# Mutating a minibinder against a Nocardia WXG100 protein

The target is a WXG100 family type VII secretion target from Nocardia.

Target sequence: MGDELSISPEKVRAAATRLVSLQATLTAAARDIDTKNTSLYDGWTGSAAESMKQIWQRDFGEMKTFIDELTGLAENLTTVADQVEATDTANSNAITQIQAPGNERDA

Starting minibinder sequence: SSRIFRLLFLLLANSALIFLHGNGASTEDLDRVAEKIKRKTREMEENPDAEKPYAPYVELFADGAGDVDEDEMVEFIRAILD

Folding the sequences together gives this model.
């Protein structure tokens, strides 16, 4: 019974929530660092400083892409959870109607 | 999973550099920490299945939404320099 419908809307929604939380963490931390980097690099120069600037620029760009991917995935997971819930409701209603349509209480 | 860990690590590592700078660290100290960060970043990129460096610190950083208290930051920096 559950194997064919082993997708749990609750677990899918929890996964979407975790993705949104991760997105928020990455966005907040990246913004904070970007703001503070001006002071850091104002007095710190040399090859190590330039290497860290390059790493940050690369990863900031990659992080923006990844954040967009997380947003899309979270939306897709929410849609899947909604579809599974709608299907489960329809199946439950169909089973109820098959059992006793108008037999006991529909007058 | 290794992609997200690397990104979180670099966020934490950049925060460590900002912390050190704000606490009066010399350019030499910043250079030392930066070179270790750079080395660990390359190791993670070259060996995605390797053990995740500094995982407990990265997890605390993620759990705090990018905020790590001063004692935890000092311990992370000590771990980098060790």
């Amino acid at each position: 019974m559950g194997d064919e419908l082993s997708i749990s809307p609750e677990k899918v929604r929890a996964a979407a929530t975790r993705l949104v939380s991760l997105q928020a963490t990455l966005t907040a931390a990246a913004r904070d660092i970007d703001t503070k980097n001006t002071s850091l690099y104002d007095g710190w120069t040399g090859s190590a400083a330039e290497s860290m600037k390059q790493i940050w620029q690369r990863d900031f760009g990659e992080m923006k892409t990844f954040i967009d991917e997380l947003t899309g995935l979270a939306e897709n997971l929410t849609t899947v959870a909604d579809q599974v819930e709608a299907t489960d409701t329809a199946n439950s209603n169909a089973i109820t109607q098959i059992q006793a349509p108008g037999n006991e209480r529909d007058a | 999973s290794s992609r997200i860990f690397r990104l979180l690590f670099l966020l934490l590592a950049n925060s460590a550099l900002i912390f050190l700078h704000g606490n009066g660290a010399s350019t030499e100290d910043l250079d030392r920490v930066a070179e270790k960060i750079k080395r660990k970043t390359r190791e993670m990129e070259e060996n995605p299945d390797a053990e995740k460096p500094y995982a407990p610190y990265v997890e605390l950083f993620a759990d705090g939404a990018g905020d790590v208290d001063e004692d935890e930051m000092v311990e992370f920096i000590r771990a980098i320099l060790d």

All structures and binding outcomes described here are computed predictions, and none has been measured.

## Helix 1 along the target's helices

The first design makes the mutation L10→S in helix 1 of the binder and ranks better than the starting sequence. The leucine lies against target I55 and D59, whereas the serine gives up I55 and forms a hydrogen bond to D59. A hydroxyl is probably a better neighbour for this carboxylate than a hydrocarbon is. The gain comes even though binder R3 loses its salt bridge to target E62. This design becomes the parent, on which further designs are built until one outranks it.

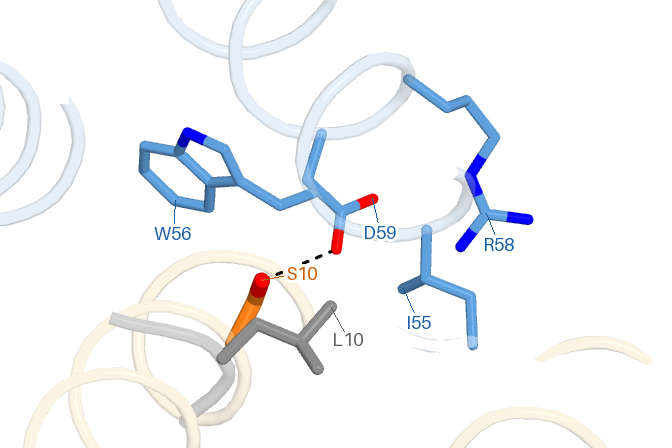
Binder L10→S, with the old side chain in gray, the new one in orange, and target I55, W56, R58 and D59 in blue. Throughout, dashed lines are the polar contacts of just the one model drawn; the discussion ignores those that don't recur across predictions.

Combining S10→N with H21→F, also in helix 1, is predicted to destabilize the complex. Asparagine keeps the hydrogen bond to target D59, and phenylalanine adds target S39 and G43 to the histidine's contact with L40. These contacts do not explain the decline, and neither mutation can be singled out.

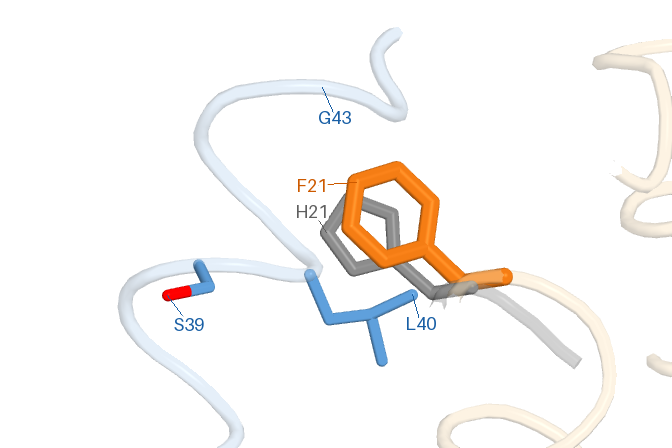
Binder H21→F beside target S39, L40 and G43.

With I4→V and I18→R, toward opposite ends of helix 1, the design ranks worse than the parent. Valine still meets target F66 but no longer reaches L22. Arginine trades contact with target I33 for a salt bridge to D32, while bringing its positive charge close to that of K36. Either lost hydrophobic packing or repulsion could outweigh the new salt bridge.

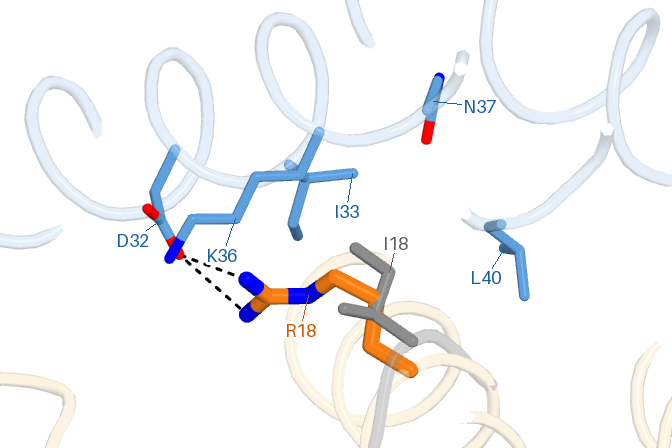
Binder I18→R with target D32, I33 and K36.

## Helices 1 and 2 around target I33, W44 and D59

The pair L11→I in helix 1 and T27→H in helix 2 leaves the ranking essentially unchanged. Binder L11 nestles among target L26, A29, A30, I33, W56 and M63, of which isoleucine retains only I33 and M63. The histidine settles against target G43 and W44, in a loop that threonine only grazes, and bonds to the G43 backbone. The effects may cancel, or both may be small, and neither mutation is kept.

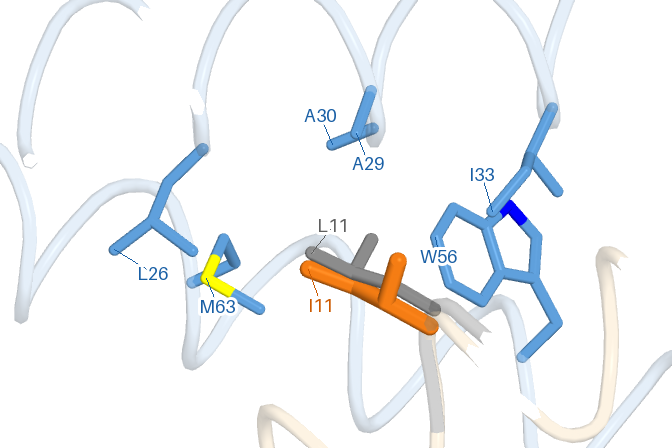
Binder L11→I among target L26, A29, A30, I33, W56 and M63.

T41→R, further along helix 2, ranks level with the parent. Threonine scarcely reaches target R58, while arginine rests on target I55 and pairs with D59, close to the like charge of R58. Meanwhile, the salt bridges from binder R6 to target D59 and from binder E45 to target R58 disappear. The new charge seems to rearrange this network without adding to it.

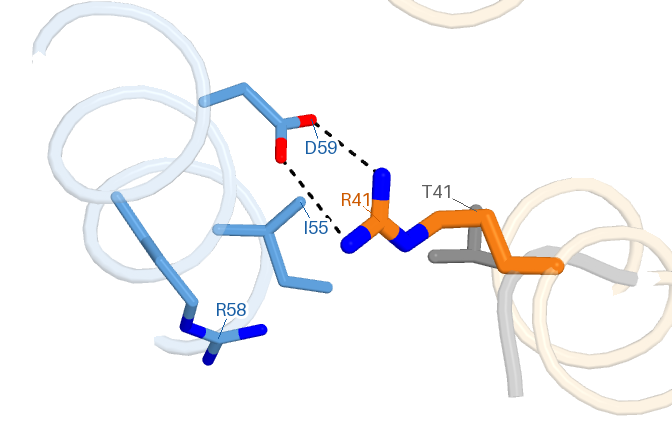
Binder T41→R near target I55, R58 and D59.

Introducing L11→W and I18→E into helix 1 is predicted to destabilize the complex severely. Tryptophan touches the same target residues as leucine, but binder R3 and L7 both lose contact with target F66, suggesting that the bulky ring displaces the start of the helix. Glutamate gains a hydrogen bond to the backbone of target N37, yet puts a charge beside the nonpolar I33 and L40. Either mutation could be costly.

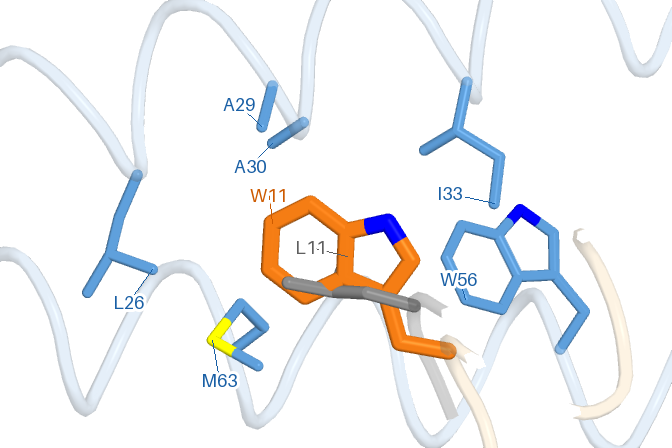
Binder L11→W among target L26, A29, A30, I33, W56 and M63.

H21→R, late in helix 1, has no appreciable effect on predicted stability. Arginine preserves the histidine's contact with target L40 and adds hydrogen bonds to the backbone of target L40 and D42. Such bonds may merely replace ones made with water.

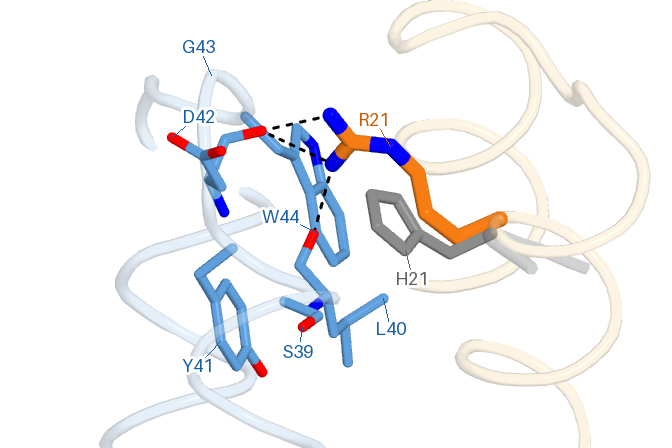
Binder H21→R alongside the target segment from S39 to W44.

A design carrying I18→R in helix 1 and L30→P in helix 2 ranks worse. Arginine again loses target I33, this time without a salt bridge in return. Proline keeps only a trace of the leucine's contact with target W44 and, lacking an amide hydrogen, may also disturb its own helix. Both mutations remove hydrophobic packing, so the cost cannot be assigned to one.

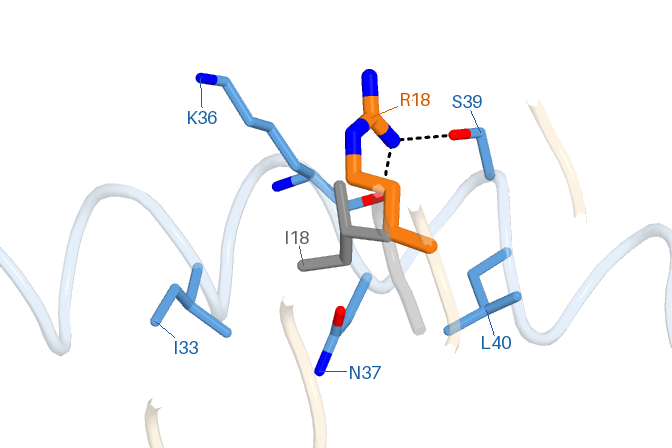
Binder I18→R with target I33, K36, N37 and L40.

Shortening a helix 1 side chain through H21→A yields a design on a par with the parent. Alanine all but loses the contact with target L40. Since arginine is equally neutral here, binder position 21 appears to contribute little, and the parent keeps its histidine.

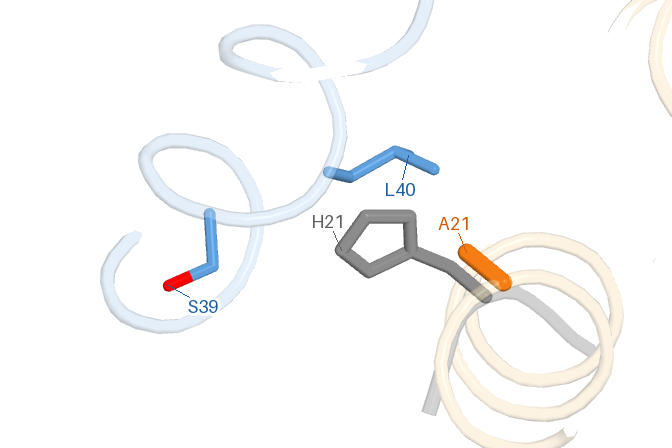
Binder H21→A next to target S39 and L40.

## The start of helix 1 and the hydrophobic face

Together, R3→I and R6→F at the start of helix 1 are predicted to destabilize the complex. Isoleucine stays against target F66 but cannot replace the salt bridge from binder R3 to target E69. Phenylalanine finds no lasting partner, whereas binder R6 pairs with target D59 and E62. This acidic stretch of the target probably favors positive charge, although each arginine's share is unresolved.

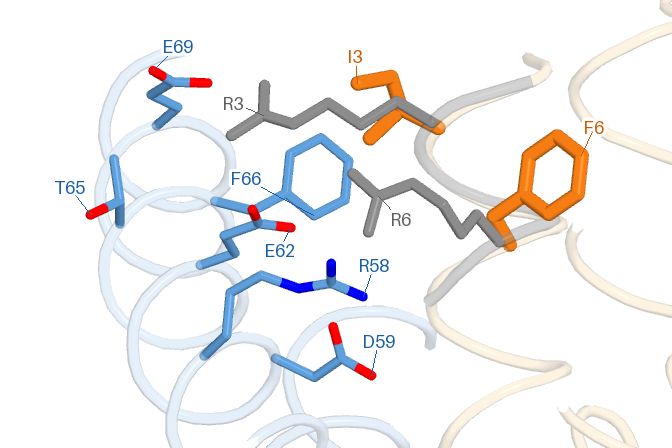
Binder R3→I and R6→F facing target D59, E62, F66 and E69.

On its own, L11→I ranks about the same as the parent. Isoleucine here holds target L26, A29, I33 and M63 while losing A30 and W56. The hydrophobic patch appears to accept an aliphatic residue of the same size despite its different branching.

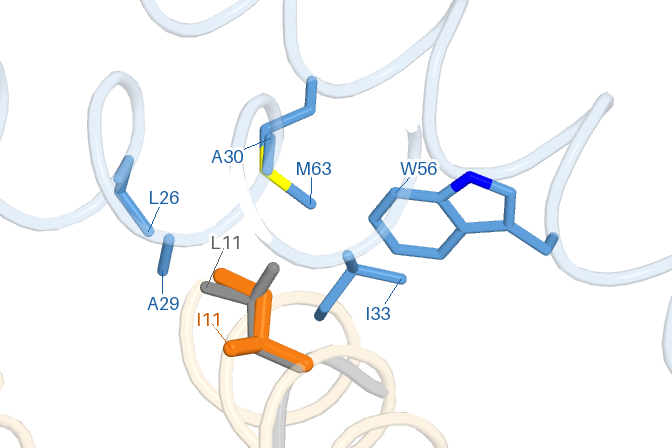
Binder L11→I with target L26, A29, A30, I33, W56 and M63.

The single mutation I4→V is predicted to leave stability much as it is. Valine retains target F66 and loses L22, as it does when paired with I18→R. Because that loss is tolerated here, I18→R becomes the likelier cause of the earlier pair's decline.

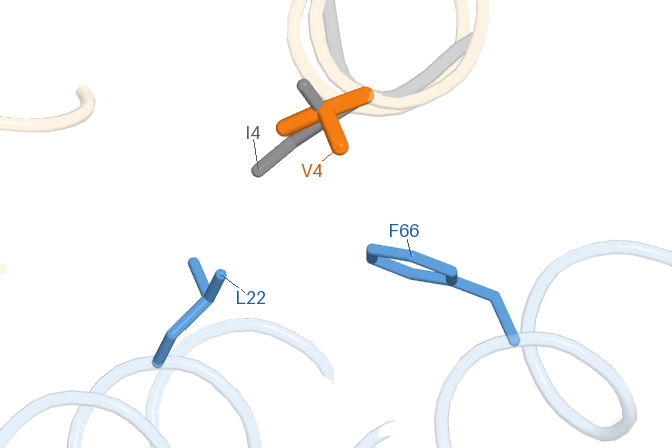
Binder I4→V beside target L22 and F66.

When I4→L in helix 1 accompanies D31→Y in helix 2, the design ranks far worse. Leucine meets target L22 and F66 just as isoleucine does. Tyrosine remains against target A48 but lacks the aspartate's hydrogen bond to target W44. Binder L17 also loses W44, and binder R6 loses its salt bridge to target D59. Disruption around the tryptophan is a plausible cause, though this design does not separate the mutations.

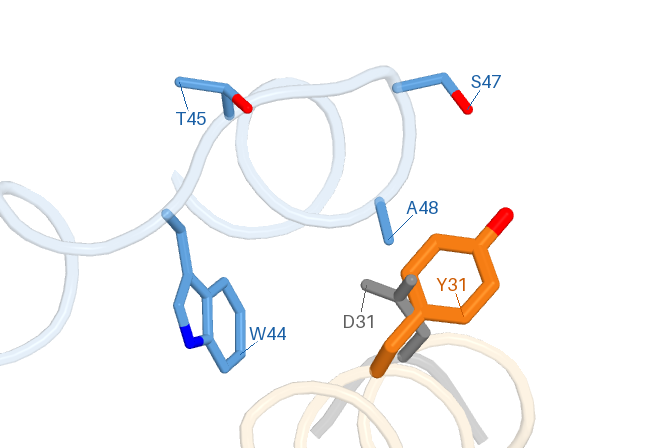
Binder D31→Y near target W44, T45, S47 and A48.

L8→M, in helix 1, makes little difference to the ranking. Methionine lies against target L26, which leucine only brushes in the parent. The closer contact brings no evident benefit, so the leucine stays.

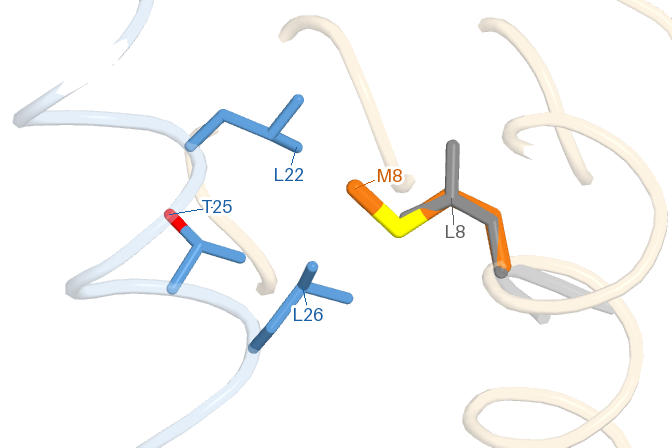
Binder L8→M with target L22, T25 and L26.

The helix 1 mutations L8→F and L11→Y are jointly predicted to destabilize the complex. Phenylalanine gains packing against target L26, while tyrosine loses L26 and keeps the leucine's other neighbours. Both designs with an aromatic residue at binder position 11 fall behind, which suggests limited room there, but each carries another mutation that may contribute.

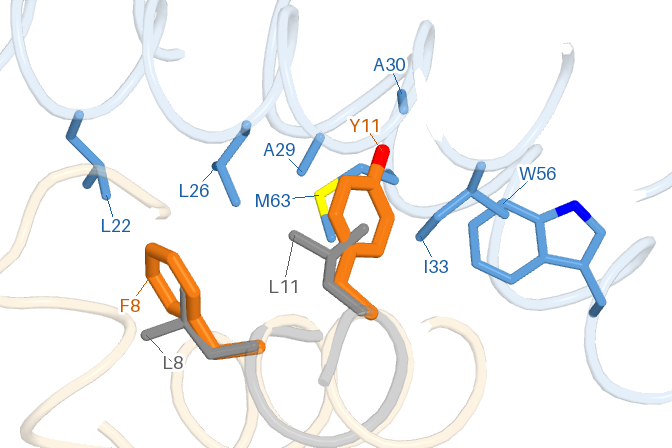
Binder L8→F and L11→Y among target L26, A29, I33, W56 and M63.

## The flanks of helix 1 and the W44 loop

Placing S10→F in helix 1 gives a design that ranks worse. The ring spreads over target I55, W56 and D59, but the serine's hydrogen bond to D59 is gone, as are the salt bridges from binder R6 to target D59 and E62. Serine thus outranks both leucine and phenylalanine, probably because a large nonpolar group covers the carboxylate without offering it a partner.

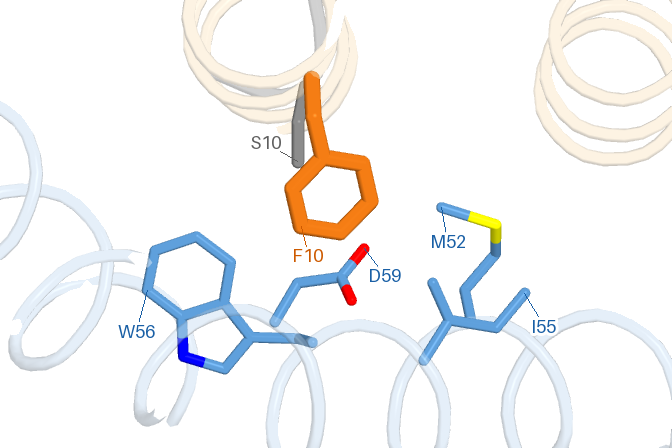
Binder S10→F against target M52, I55, W56 and D59.

Pairing I4→L with S15→Y, both in helix 1, is predicted to stabilize the complex. Leucine preserves the contacts with target L22 and F66. Where serine hardly reaches target I33, tyrosine lies against D32 and I33 and forms a hydrogen bond to D32. A ring tipped with a hydroxyl plausibly suits these adjacent nonpolar and acidic residues, although neither mutation is tested alone. The result also points to D31→Y as the likelier liability in the earlier design with I4→L. Both I4→L and S15→Y join L10→S in the new parent.

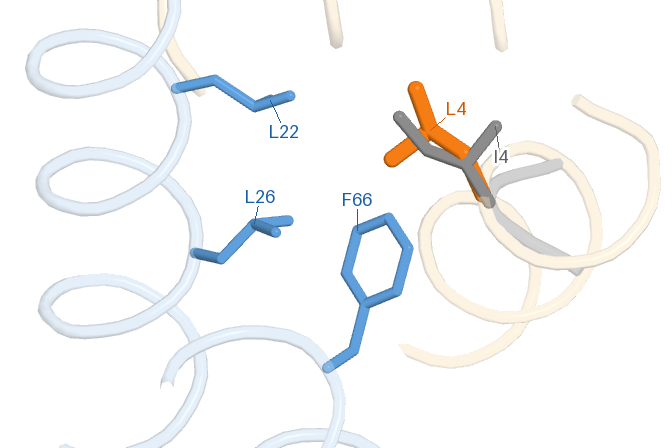
Binder I4→L with target L22, L26 and F66.

Against this parent, T27→D in helix 2 ranks about the same. Aspartate rests on target W44, whereas threonine only skims G43, W44 and T45. As with histidine at this position, a closer approach to the loop gives no clear advantage, and the mutation is not kept.

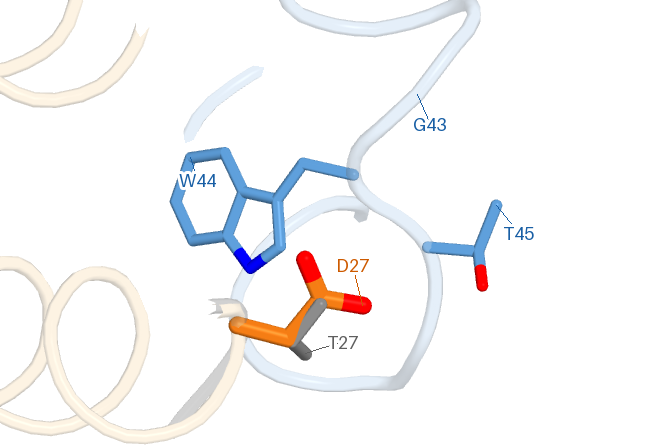
Binder T27→D beside target G43, W44 and T45.

L17→V, in helix 1, is predicted neither to stabilize nor to destabilize the complex appreciably. Valine maintains the leucine's contacts with target W44 and M52 and adds L40. A smaller aliphatic residue seems sufficient here, but the parent stands.

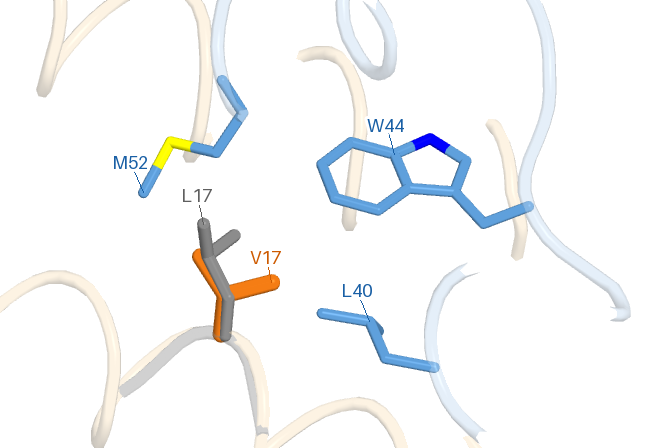
Binder L17→V among target L40, W44 and M52.

## The interface as a whole

The best design overall carries I4→L, L10→S and S15→Y. It ranks far better than the starting minibinder, and its interface is predicted with confidence.

Final sequence: SSRLFRLLFSLLANYALIFLHGNGASTEDLDRVAEKIKRKTREMEENPDAEKPYAPYVELFADGAGDVDEDEMVEFIRAILD

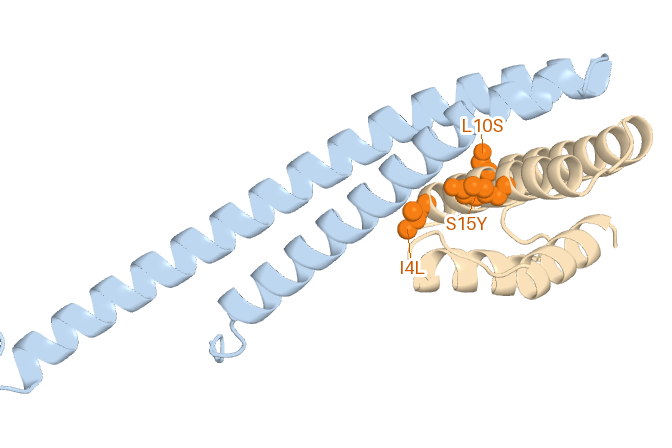
The final complex, with the target in pale blue, the binder in pale orange and the side chains that differ from the start as orange spheres.

The predictions favor a binder that lays aliphatic side chains along the target's hydrophobic face. Binder L4 and L7 cover target F66, binder L11 fills the patch around target I33, W56 and M63, and binder I18 meets target I33 and K36. Binder L17, L30, A34 and I37 extend this surface over target W44 and M52. Conservative aliphatic exchanges are tolerated at binder positions 4, 8, 11 and 17, while added contacts at 21, 27 and 41 bring no predicted gain.

Around this core, the predictions favor polar partners for the target's acidic residues. These are arginines at binder positions 3 and 6 for target E69, E62 and D59, and a small hydrogen-bonding residue at binder position 10 for target D59. Tyrosine at binder position 15, facing target D32, is favored in combination with leucine at 4. The best design also retains the hydrogen bond from binder D31 to target W44.

The clearest feature to avoid in the binder is a large hydrophobic residue at position 10. On the less direct evidence of paired mutations, the predictions also disfavor a charge at 18, an aromatic ring at 11, proline at 30, tyrosine at 31 and the joint removal of the arginines at 3 and 6.